A binder for this site has to solve two chemical problems at once. It must cover greasy patches on a mostly helical surface, and it must also answer the acidic and basic side chains scattered among them. Grease alone would leave charges buried without partners, and charge alone would leave the greasy patches exposed.

The target is the HEPN AbiU2-like domain-containing protein from Alteromonadales, and the binder is a nanobody of 114 residues. Every structure and every effect on binding described here was computed by a structure prediction model; none was measured in a laboratory.

Target sequence: MNHNTMTLIGIQQIILDECLRALFYTRKYQTLDKTDFNKTCNACFTKTLIIQWCQIFGSRKEQVHWSKLQLPTGYPKFGQEIILSSNGLSAAEWKSYHNKMTTIRNKFFAHFDLDQLRGNIPCFEPALSVLLAYRQYLIDIIEHSNKQGQMVNRNFFDNDVLIEKIKEELAW

Starting nanobody sequence: QVQLVESGGGLVQAEGSLRLSCLVSGDYFRYGLMGWYRQAPGKQREFVARILSPAITLYADSVRGRFTISKDNSKKTLYLQMGSLQPEDTAVYYCRLLGEDTYWGQGTQVTVSS

Predicted complex (target, then binder):
């Protein structure tokens, strides 16, 4: 892999890990009393989750979108087949879900209140599944590169290790 | 709650074949990364195979070309077709589902006699 690809992977890793953290933080705050403080925190983490998810999985115009990753011949490819397999959605269901996520992200630029979206916020399970699949894909291509003797030193925590660390942070 | 139940293990002679199954049950199953791991006596648990899609599968070097991972979503079942088995493949084989939580099965014993 060249330097530009490694830089993109590094940026994507940071965004994926922050997005994953925000997702679990929203779940924690949804279990708490609905004080103004807790609602505000939940709204902030929900916005962060959707914005960062869309940086990777939203519009192909995003500079760090998953489709911008260019790998040499012989590397595994990430694409719609893996996305659909990871979330169990049909292509039509995925398109609808993707449109909901990008539409909500765009409304944040118009100072939209998340309370006004109540009942219209999608379930985040498909977003989580795609996130974990792509994060695992990045781990796998780094391992592939290292087996080719490139000696790429990317220290991603395995998905389950990172999730356990996040849950320990939330054990209050 | 999600439960993973492995089956299909047993005793087989070298060069033999086995097919492992992992049935996923529970109210909350739709998503996640699925794979197979194994642990030989006195050794660390090691990766065997992972499926990202029907077209993209990953294998440990020690099993590449001999093992095939597959998934049947309608039956909620993960498979590992093991061929050309060797005594070194003797281990407890575990199914894994990683999603919101990490789920492991209880394991199924595979014993390959020389």

Residues are numbered sequentially along each chain. On the target, the site includes the greasy residues L23, F24, I82, L128, L132 and I163, the acids E81, E125, D140 and D160, and the bases R27, K147 and K167. The nanobody can reach them with its three variable loops, CDR1, CDR2 and CDR3. For the starting design, the model could not settle on one way of docking, so no contact could be assigned to any binder residue with confidence.

## Step 1: Y31E

Binder residue Y31 sits in CDR1. The replacement exchanged its large aromatic ring for a shorter, negatively charged side chain. With no settled docking, the tyrosine had no dependable partner on the target.

Our model suggests that Y31E hinders recognition of the target, and the starting design remained the best design so far. E31 had no reliable contacts either. The target's surface carries several acids, so repulsion may have contributed, but no contact confirms it.

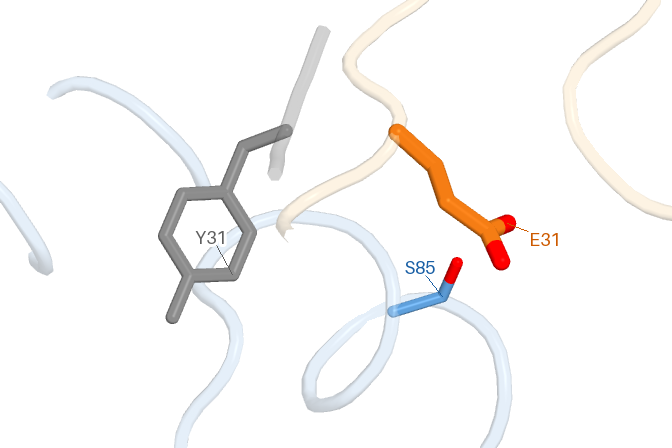
Y31E in CDR1, with the old side chain in gray, the new one in orange and target residue S85 in blue. Throughout, dashed lines are the polar contacts of just the one model drawn; the discussion ignores those that don't recur across predictions.

## Step 2: Y28E

Y28 lies near the start of CDR1. This replacement made the same exchange, aromatic ring for negative charge, three residues earlier. Y28 also had no assignable contact.

Note on Y28E: predicted binding goes down. The starting design was kept. E28 gained no dependable partner, and the contacts offer no explanation.

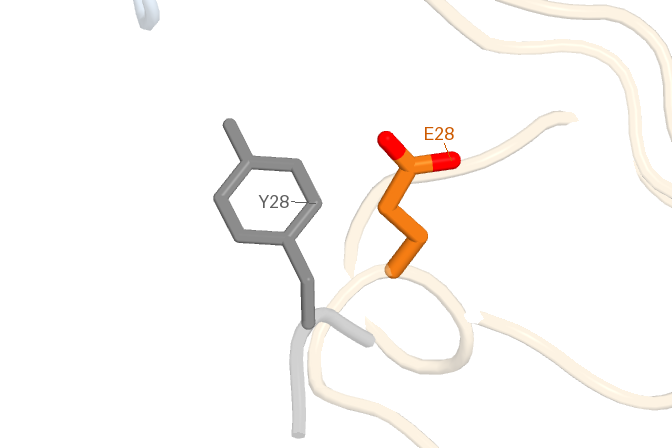
Y28E in CDR1, where no target residue is close enough to be drawn.

## Step 3: L52S and A55P

Two CDR2 residues changed together. L52S turned a greasy side chain into a small polar one, and A55P put a rigid proline in place of alanine. Neither original residue had a contact that could be trusted.

Here is the call for L52S with A55P: predicted binding is down, so both were dropped. The docking stayed unsettled. Losing the greasy surface of L52 may have hurt, but the pair cannot be separated.

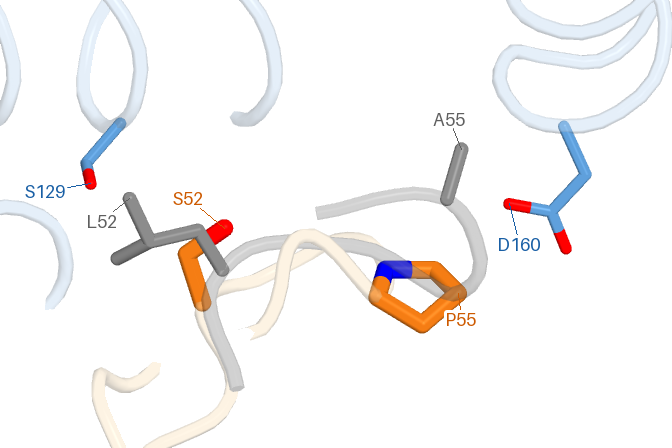
L52S and A55P in CDR2, shown with target residues S129 and D160.

## Step 4: R50Y and S53K

R50Y removed a positive charge from CDR2, while S53K added one three residues later. The contacts of R50 and S53 were still undefined.

Our model suggests that R50Y and S53K together hinder recognition of the target. The starting design stayed in place. Moving a positive charge along the loop was evidently no equal trade in the model, though which replacement did the harm is unknown.

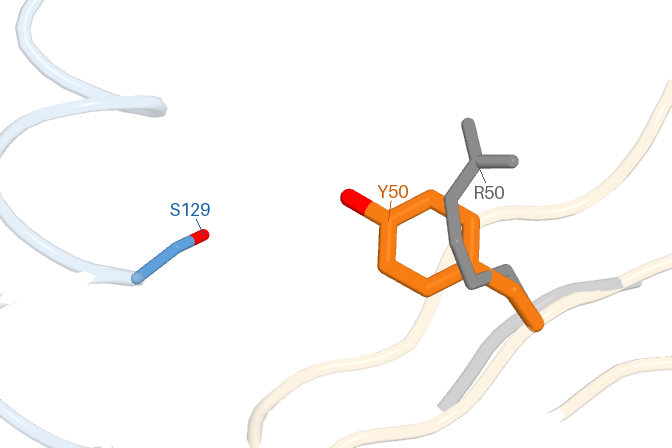
R50Y and S53K in CDR2, shown with target residue S129.

## Step 5: S53R and P54S

S53 changed again, this time to the longer, positively charged arginine, and its neighbor P54 became serine. Neither CDR2 residue had an established partner beforehand.

Note on S53R with P54S: predicted binding goes down. Neither replacement was carried forward. No firm contacts appeared, so the cause stays open.

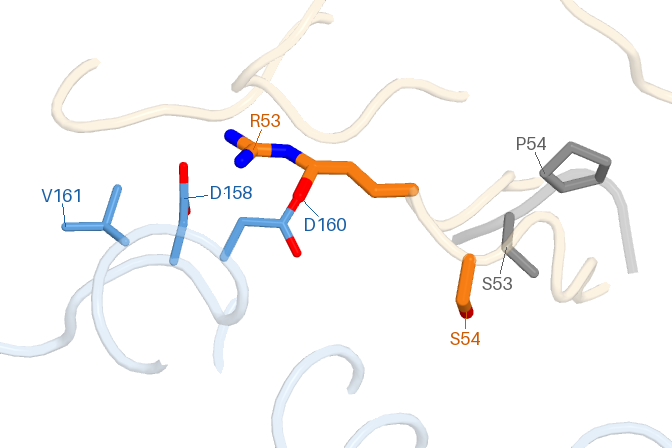
S53R and P54S in CDR2, shown with target residues D158, D160 and V161.

## Step 6: S53F

Here S53 changed alone, from a small polar residue to a large, greasy aromatic one. Its contacts in the best design so far were still unresolved.

Here is the call for S53F: predicted binding is down, and S53 was retained. F53 found no dependable contact. Its bulk may be unwelcome at this position, but that is only an inference.

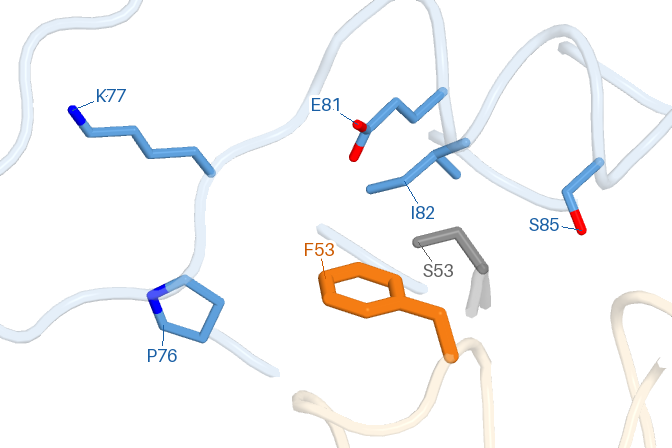
S53F in CDR2, shown with target residues P76, K77, E81, I82 and S85.

## Step 7: G99S

G99 sits in CDR3 and has no side chain beyond a hydrogen. Serine adds a small polar group. As before, the original residue had no assignable contact.

Our model suggests that G99S greatly enhances recognition of the target, and it became part of the best design so far. The model now settled on a docking, in which S99 makes only slight contact with target residues L132 and I163. Those touches are too small to explain so large a gain.

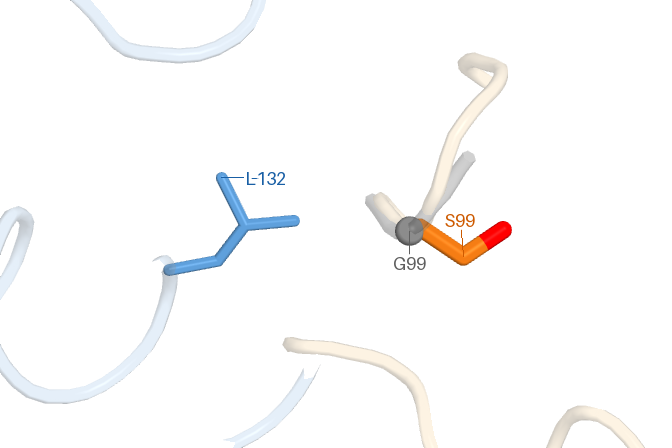
G99S in CDR3, shown with target residue L132.

## Step 8: R96E and T102N

With a docking in hand, the old contacts could be read. R96, in CDR3, formed a salt bridge with the target's D160, and T102 lightly touched the same acid. R96E reversed the charge, while T102N exchanged one polar residue for another.

Note on R96E with T102N: predicted binding goes down sharply. Both were discarded. The settled docking disappeared. A glutamate facing D160 would set like charges against each other, which probably mattered, although the share due to T102N was not isolated.

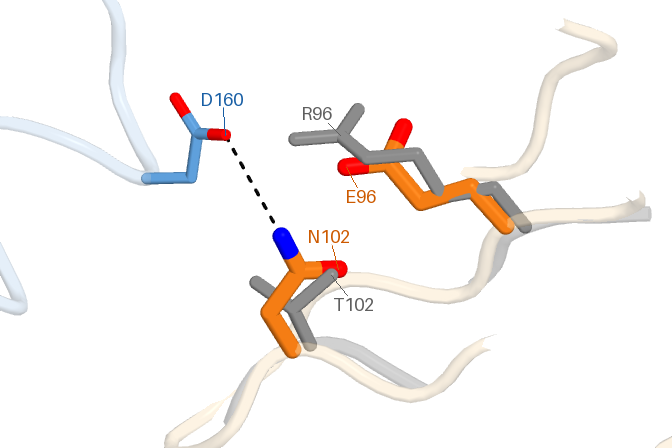
R96E and T102N in CDR3, shown with target residue D160.

## Step 9: R50S and L52M

In CDR2, R50 lay against the target's Q136 and formed a salt bridge with D140. L52 rested on Q136 and Y137. The replacements gave a small, uncharged serine at 50 and a more flexible greasy methionine at 52.

Here is the call for R50S with L52M: predicted binding is far down. Neither was kept, and no reliable docking remained. Serine cannot supply the charge that paired with D140, a likely part of the loss, but the two effects remain entangled.

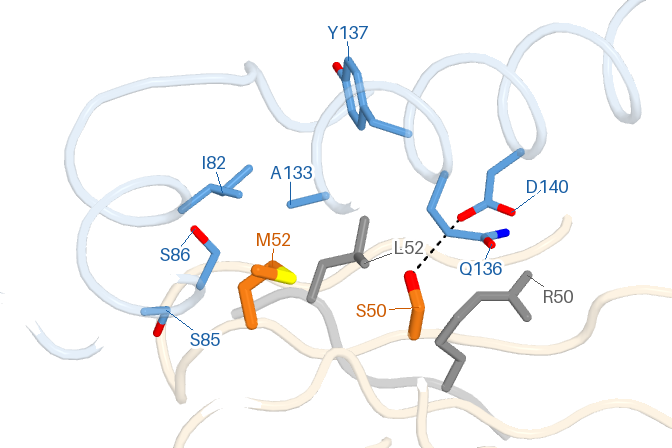
R50S and L52M in CDR2, shown with target residues including Q136, Y137 and D140.

## Step 10: L98Y

L98, in CDR3, sat against the target's N159 and D160. Tyrosine is larger, aromatic and partly polar.

Our model suggests that L98Y strongly hinders recognition of the target, so leucine stayed. The docking was lost along with its contacts. The space near N159 and D160 may be too tight for the larger ring.

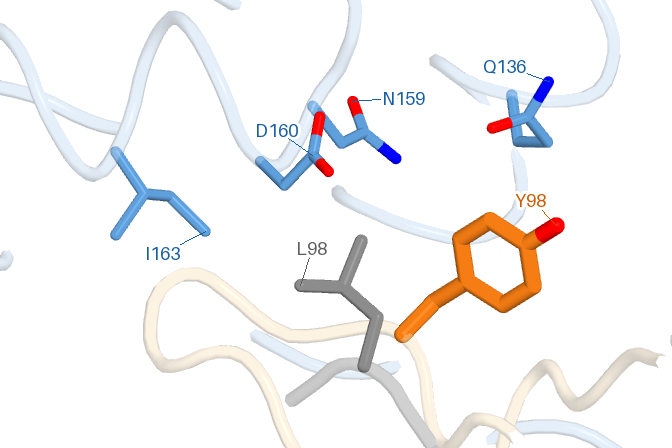
L98Y in CDR3, shown with target residues Q136, N159, D160 and I163.

## Step 11: E100W

E100, in CDR3, had mixed surroundings. It lay against the target's F24 and formed a salt bridge with R27, but it also sat near E125, an acid like itself. Its backbone hydrogen-bonded to K167. Tryptophan offered a large aromatic surface without the charge.

Note on E100W: predicted binding goes up by a large margin, and W100 was carried forward. It now covers L23, F24, R27, E125 and L128, hydrogen-bonds to E125 and keeps the backbone bond to K167. Elsewhere, R30 lost its packing on G88, Y31 its backbone bond to S129, and L98 its contact with D160. The broad aromatic surface, free of repulsion from E125, probably outweighed these losses and that of the salt bridge.

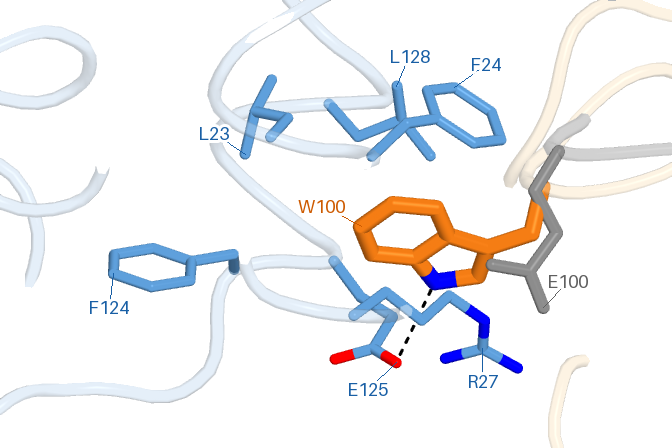
E100W in CDR3, shown with target residues L23, F24, R27, F124, E125 and L128.

## Step 12: G32P

G32, in CDR1, joined the target through a hydrogen bond between its backbone and that of S86. Proline is bulkier and has a more restricted backbone.

Here is the call for G32P: predicted binding is far down, and glycine was retained. P32 only grazes S86 and S129, and the backbone bond is gone. Its loss is a reasonable explanation.

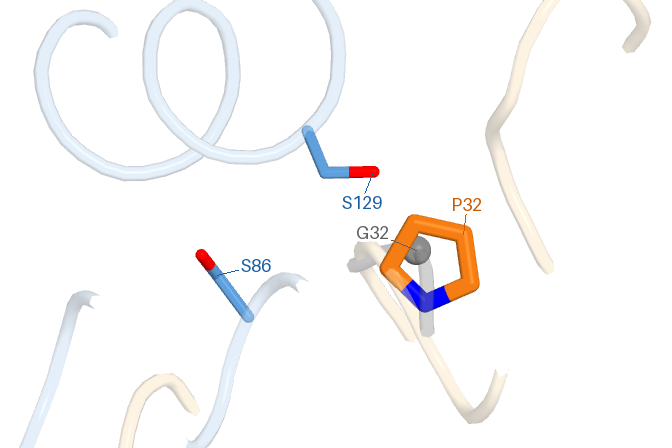
G32P in CDR1, shown with target residues S86 and S129.

## Step 13: S53Y and L98V

S53, in CDR2, rested on the target's E81 and I82, while L98, in CDR3, packed against N159 and I163. S53Y added a large ring, and L98V trimmed a greasy side chain.

Our model suggests that S53Y and L98V together strongly hinder recognition of the target. Both were dropped. Y53 shifted to S85, leaving E81 and I82, while V98 kept only light contact with L132, N159 and I163. Valine's smaller surface may fill the space less well, but the two replacements cannot be weighed separately.

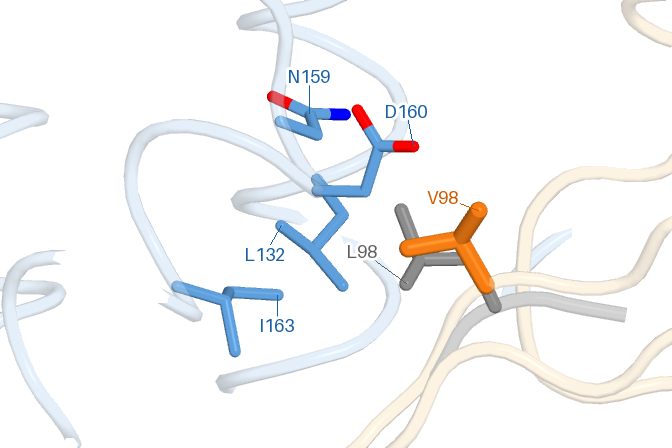
L98V in CDR3, shown with target residues L132, N159, D160 and I163.

## Step 14: Y28I and I56A

Y28, in CDR1, had no lasting contact with the target. I56, in CDR2, packed against P76 and I82. The replacements put a greasy isoleucine at 28 and a smaller alanine at 56.

Note on Y28I with I56A: predicted binding goes up, and both were carried forward. I28 still lacks a steady partner, and A56 keeps I82 but gives up P76. Elsewhere, R30 gained a backbone-to-backbone hydrogen bond with G88, and L52 gained contact with A133. These gains may account for the improvement, but neither replacement can claim it alone.

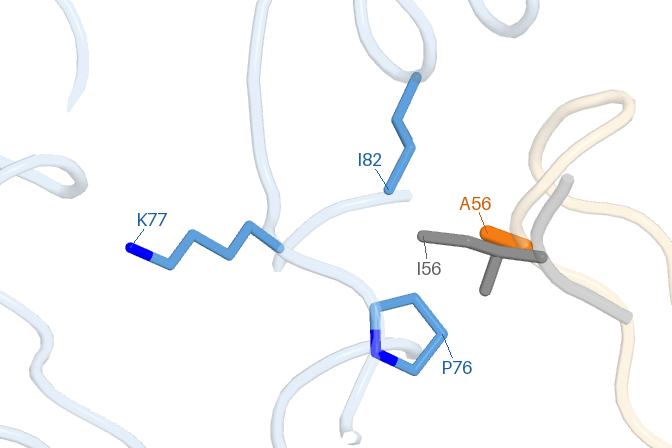
I56A in CDR2, shown with target residues P76, K77 and I82.

## Step 15: Y31T

Y31 now packed against the target's N87 and E125, and its backbone hydrogen-bonded to S129. Threonine is smaller and has no ring.

Here is the call for Y31T: predicted binding is essentially flat, and the best design so far kept its tyrosine. T31 loses E125 but retains N87 and the backbone bond to S129. Those surviving contacts may be why the smaller side chain costs so little.

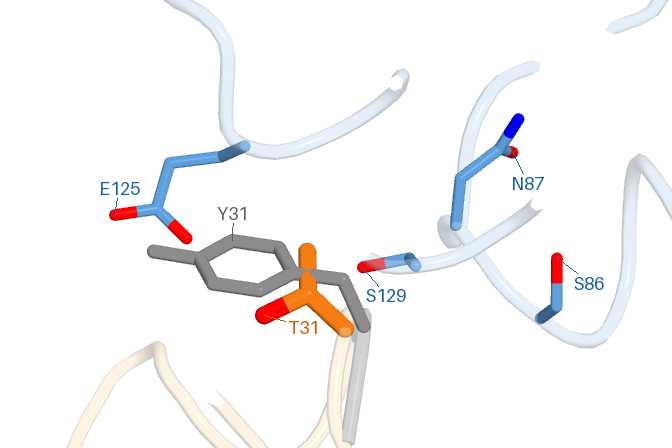
Y31T in CDR1, shown with target residues S86, N87, E125 and S129.

## Step 16: Y31R and G32F

Y31 had the same contacts as in the previous step, and G32 lightly touched S86. Y31R brought in a long positive side chain, and G32F a large aromatic one.

Our model suggests that Y31R and G32F together strongly hinder recognition of the target, and both were rejected. No dependable docking survived. Bulk at position 32 is a plausible cause, but the pair leaves the matter undecided.

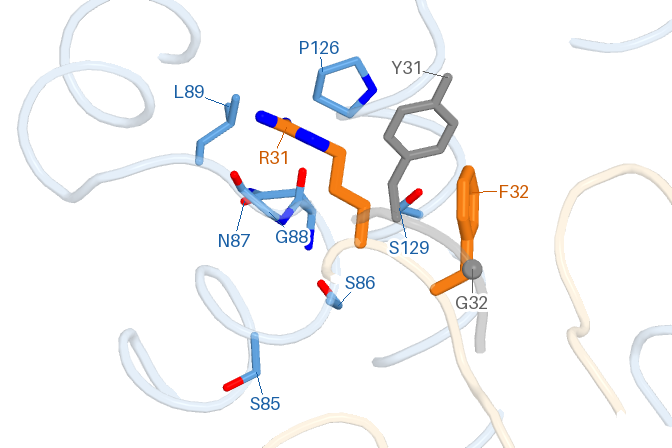
Y31R and G32F in CDR1, shown with target residues including S86, N87, G88 and S129.

## Step 17: D101L

D101, in CDR3, formed a salt bridge with the target's K167. Leucine is similar in size but greasy and uncharged.

Note on D101L: predicted binding goes down, so D101 stayed. L101 only brushes K167. Losing the charge pairing is the likely reason.

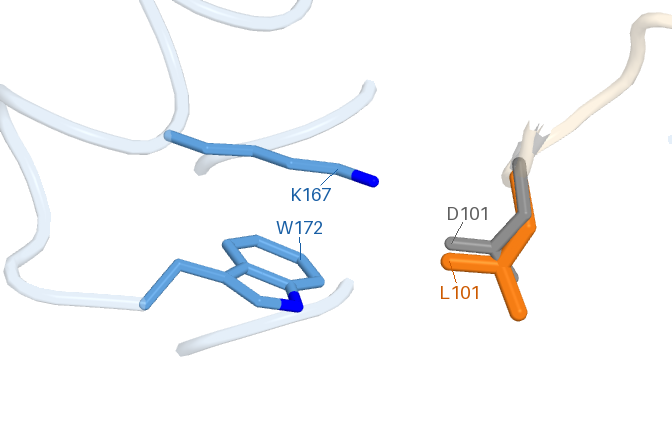
D101L in CDR3, shown with target residues K167 and W172.

## The final design

The overall best was the design from step 14, which carries Y28I, I56A, G99S and E100W. It is predicted to bind far better than the starting design, and its docking is now modelled with confidence.

Final nanobody sequence: QVQLVESGGGLVQAEGSLRLSCLVSGDIFRYGLMGWYRQAPGKQREFVARILSPAATLYADSVRGRFTISKDNSKKTLYLQMGSLQPEDTAVYYCRLLSWDTYWGQGTQVTVSS

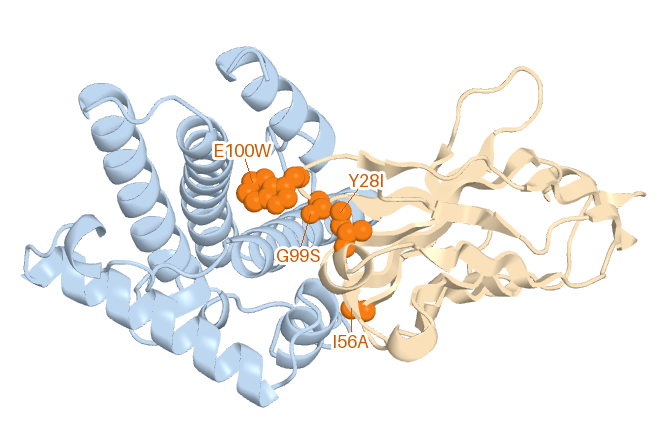
The whole final complex, with the target in pale blue, the binder in pale orange and the side chains that differ from the start as orange spheres.

## What this target wants from a binder

The predictions favor a large aromatic side chain at binder position 100, where tryptophan covers L23, F24 and L128 and hydrogen-bonds to E125. Around it they favor matched charges: a positive residue at 96 for D160, another at 50 for D140, and a negative one at 101 for K167. Only the last was tested alone. D61 also pairs with K147 in the final model, though it was never varied.

Position 98 appears to suit leucine. Tyrosine was predicted to be much worse, and valine fared badly alongside another change. Position 52 seems to want a greasy residue, again judged only from paired replacements. Serine is the safest choice at 53, since every larger residue tried there came with a predicted loss, though only phenylalanine was tested alone. Serine was strongly favored over glycine at 99, for reasons the contacts do not show.

In CDR1, glycine at 32 is worth keeping for its approach to S86, while position 31 tolerates threonine but not glutamate. The predictions advise against proline at 32, acids at 28 or 31, and replacements that remove or reverse a charge already paired with the target.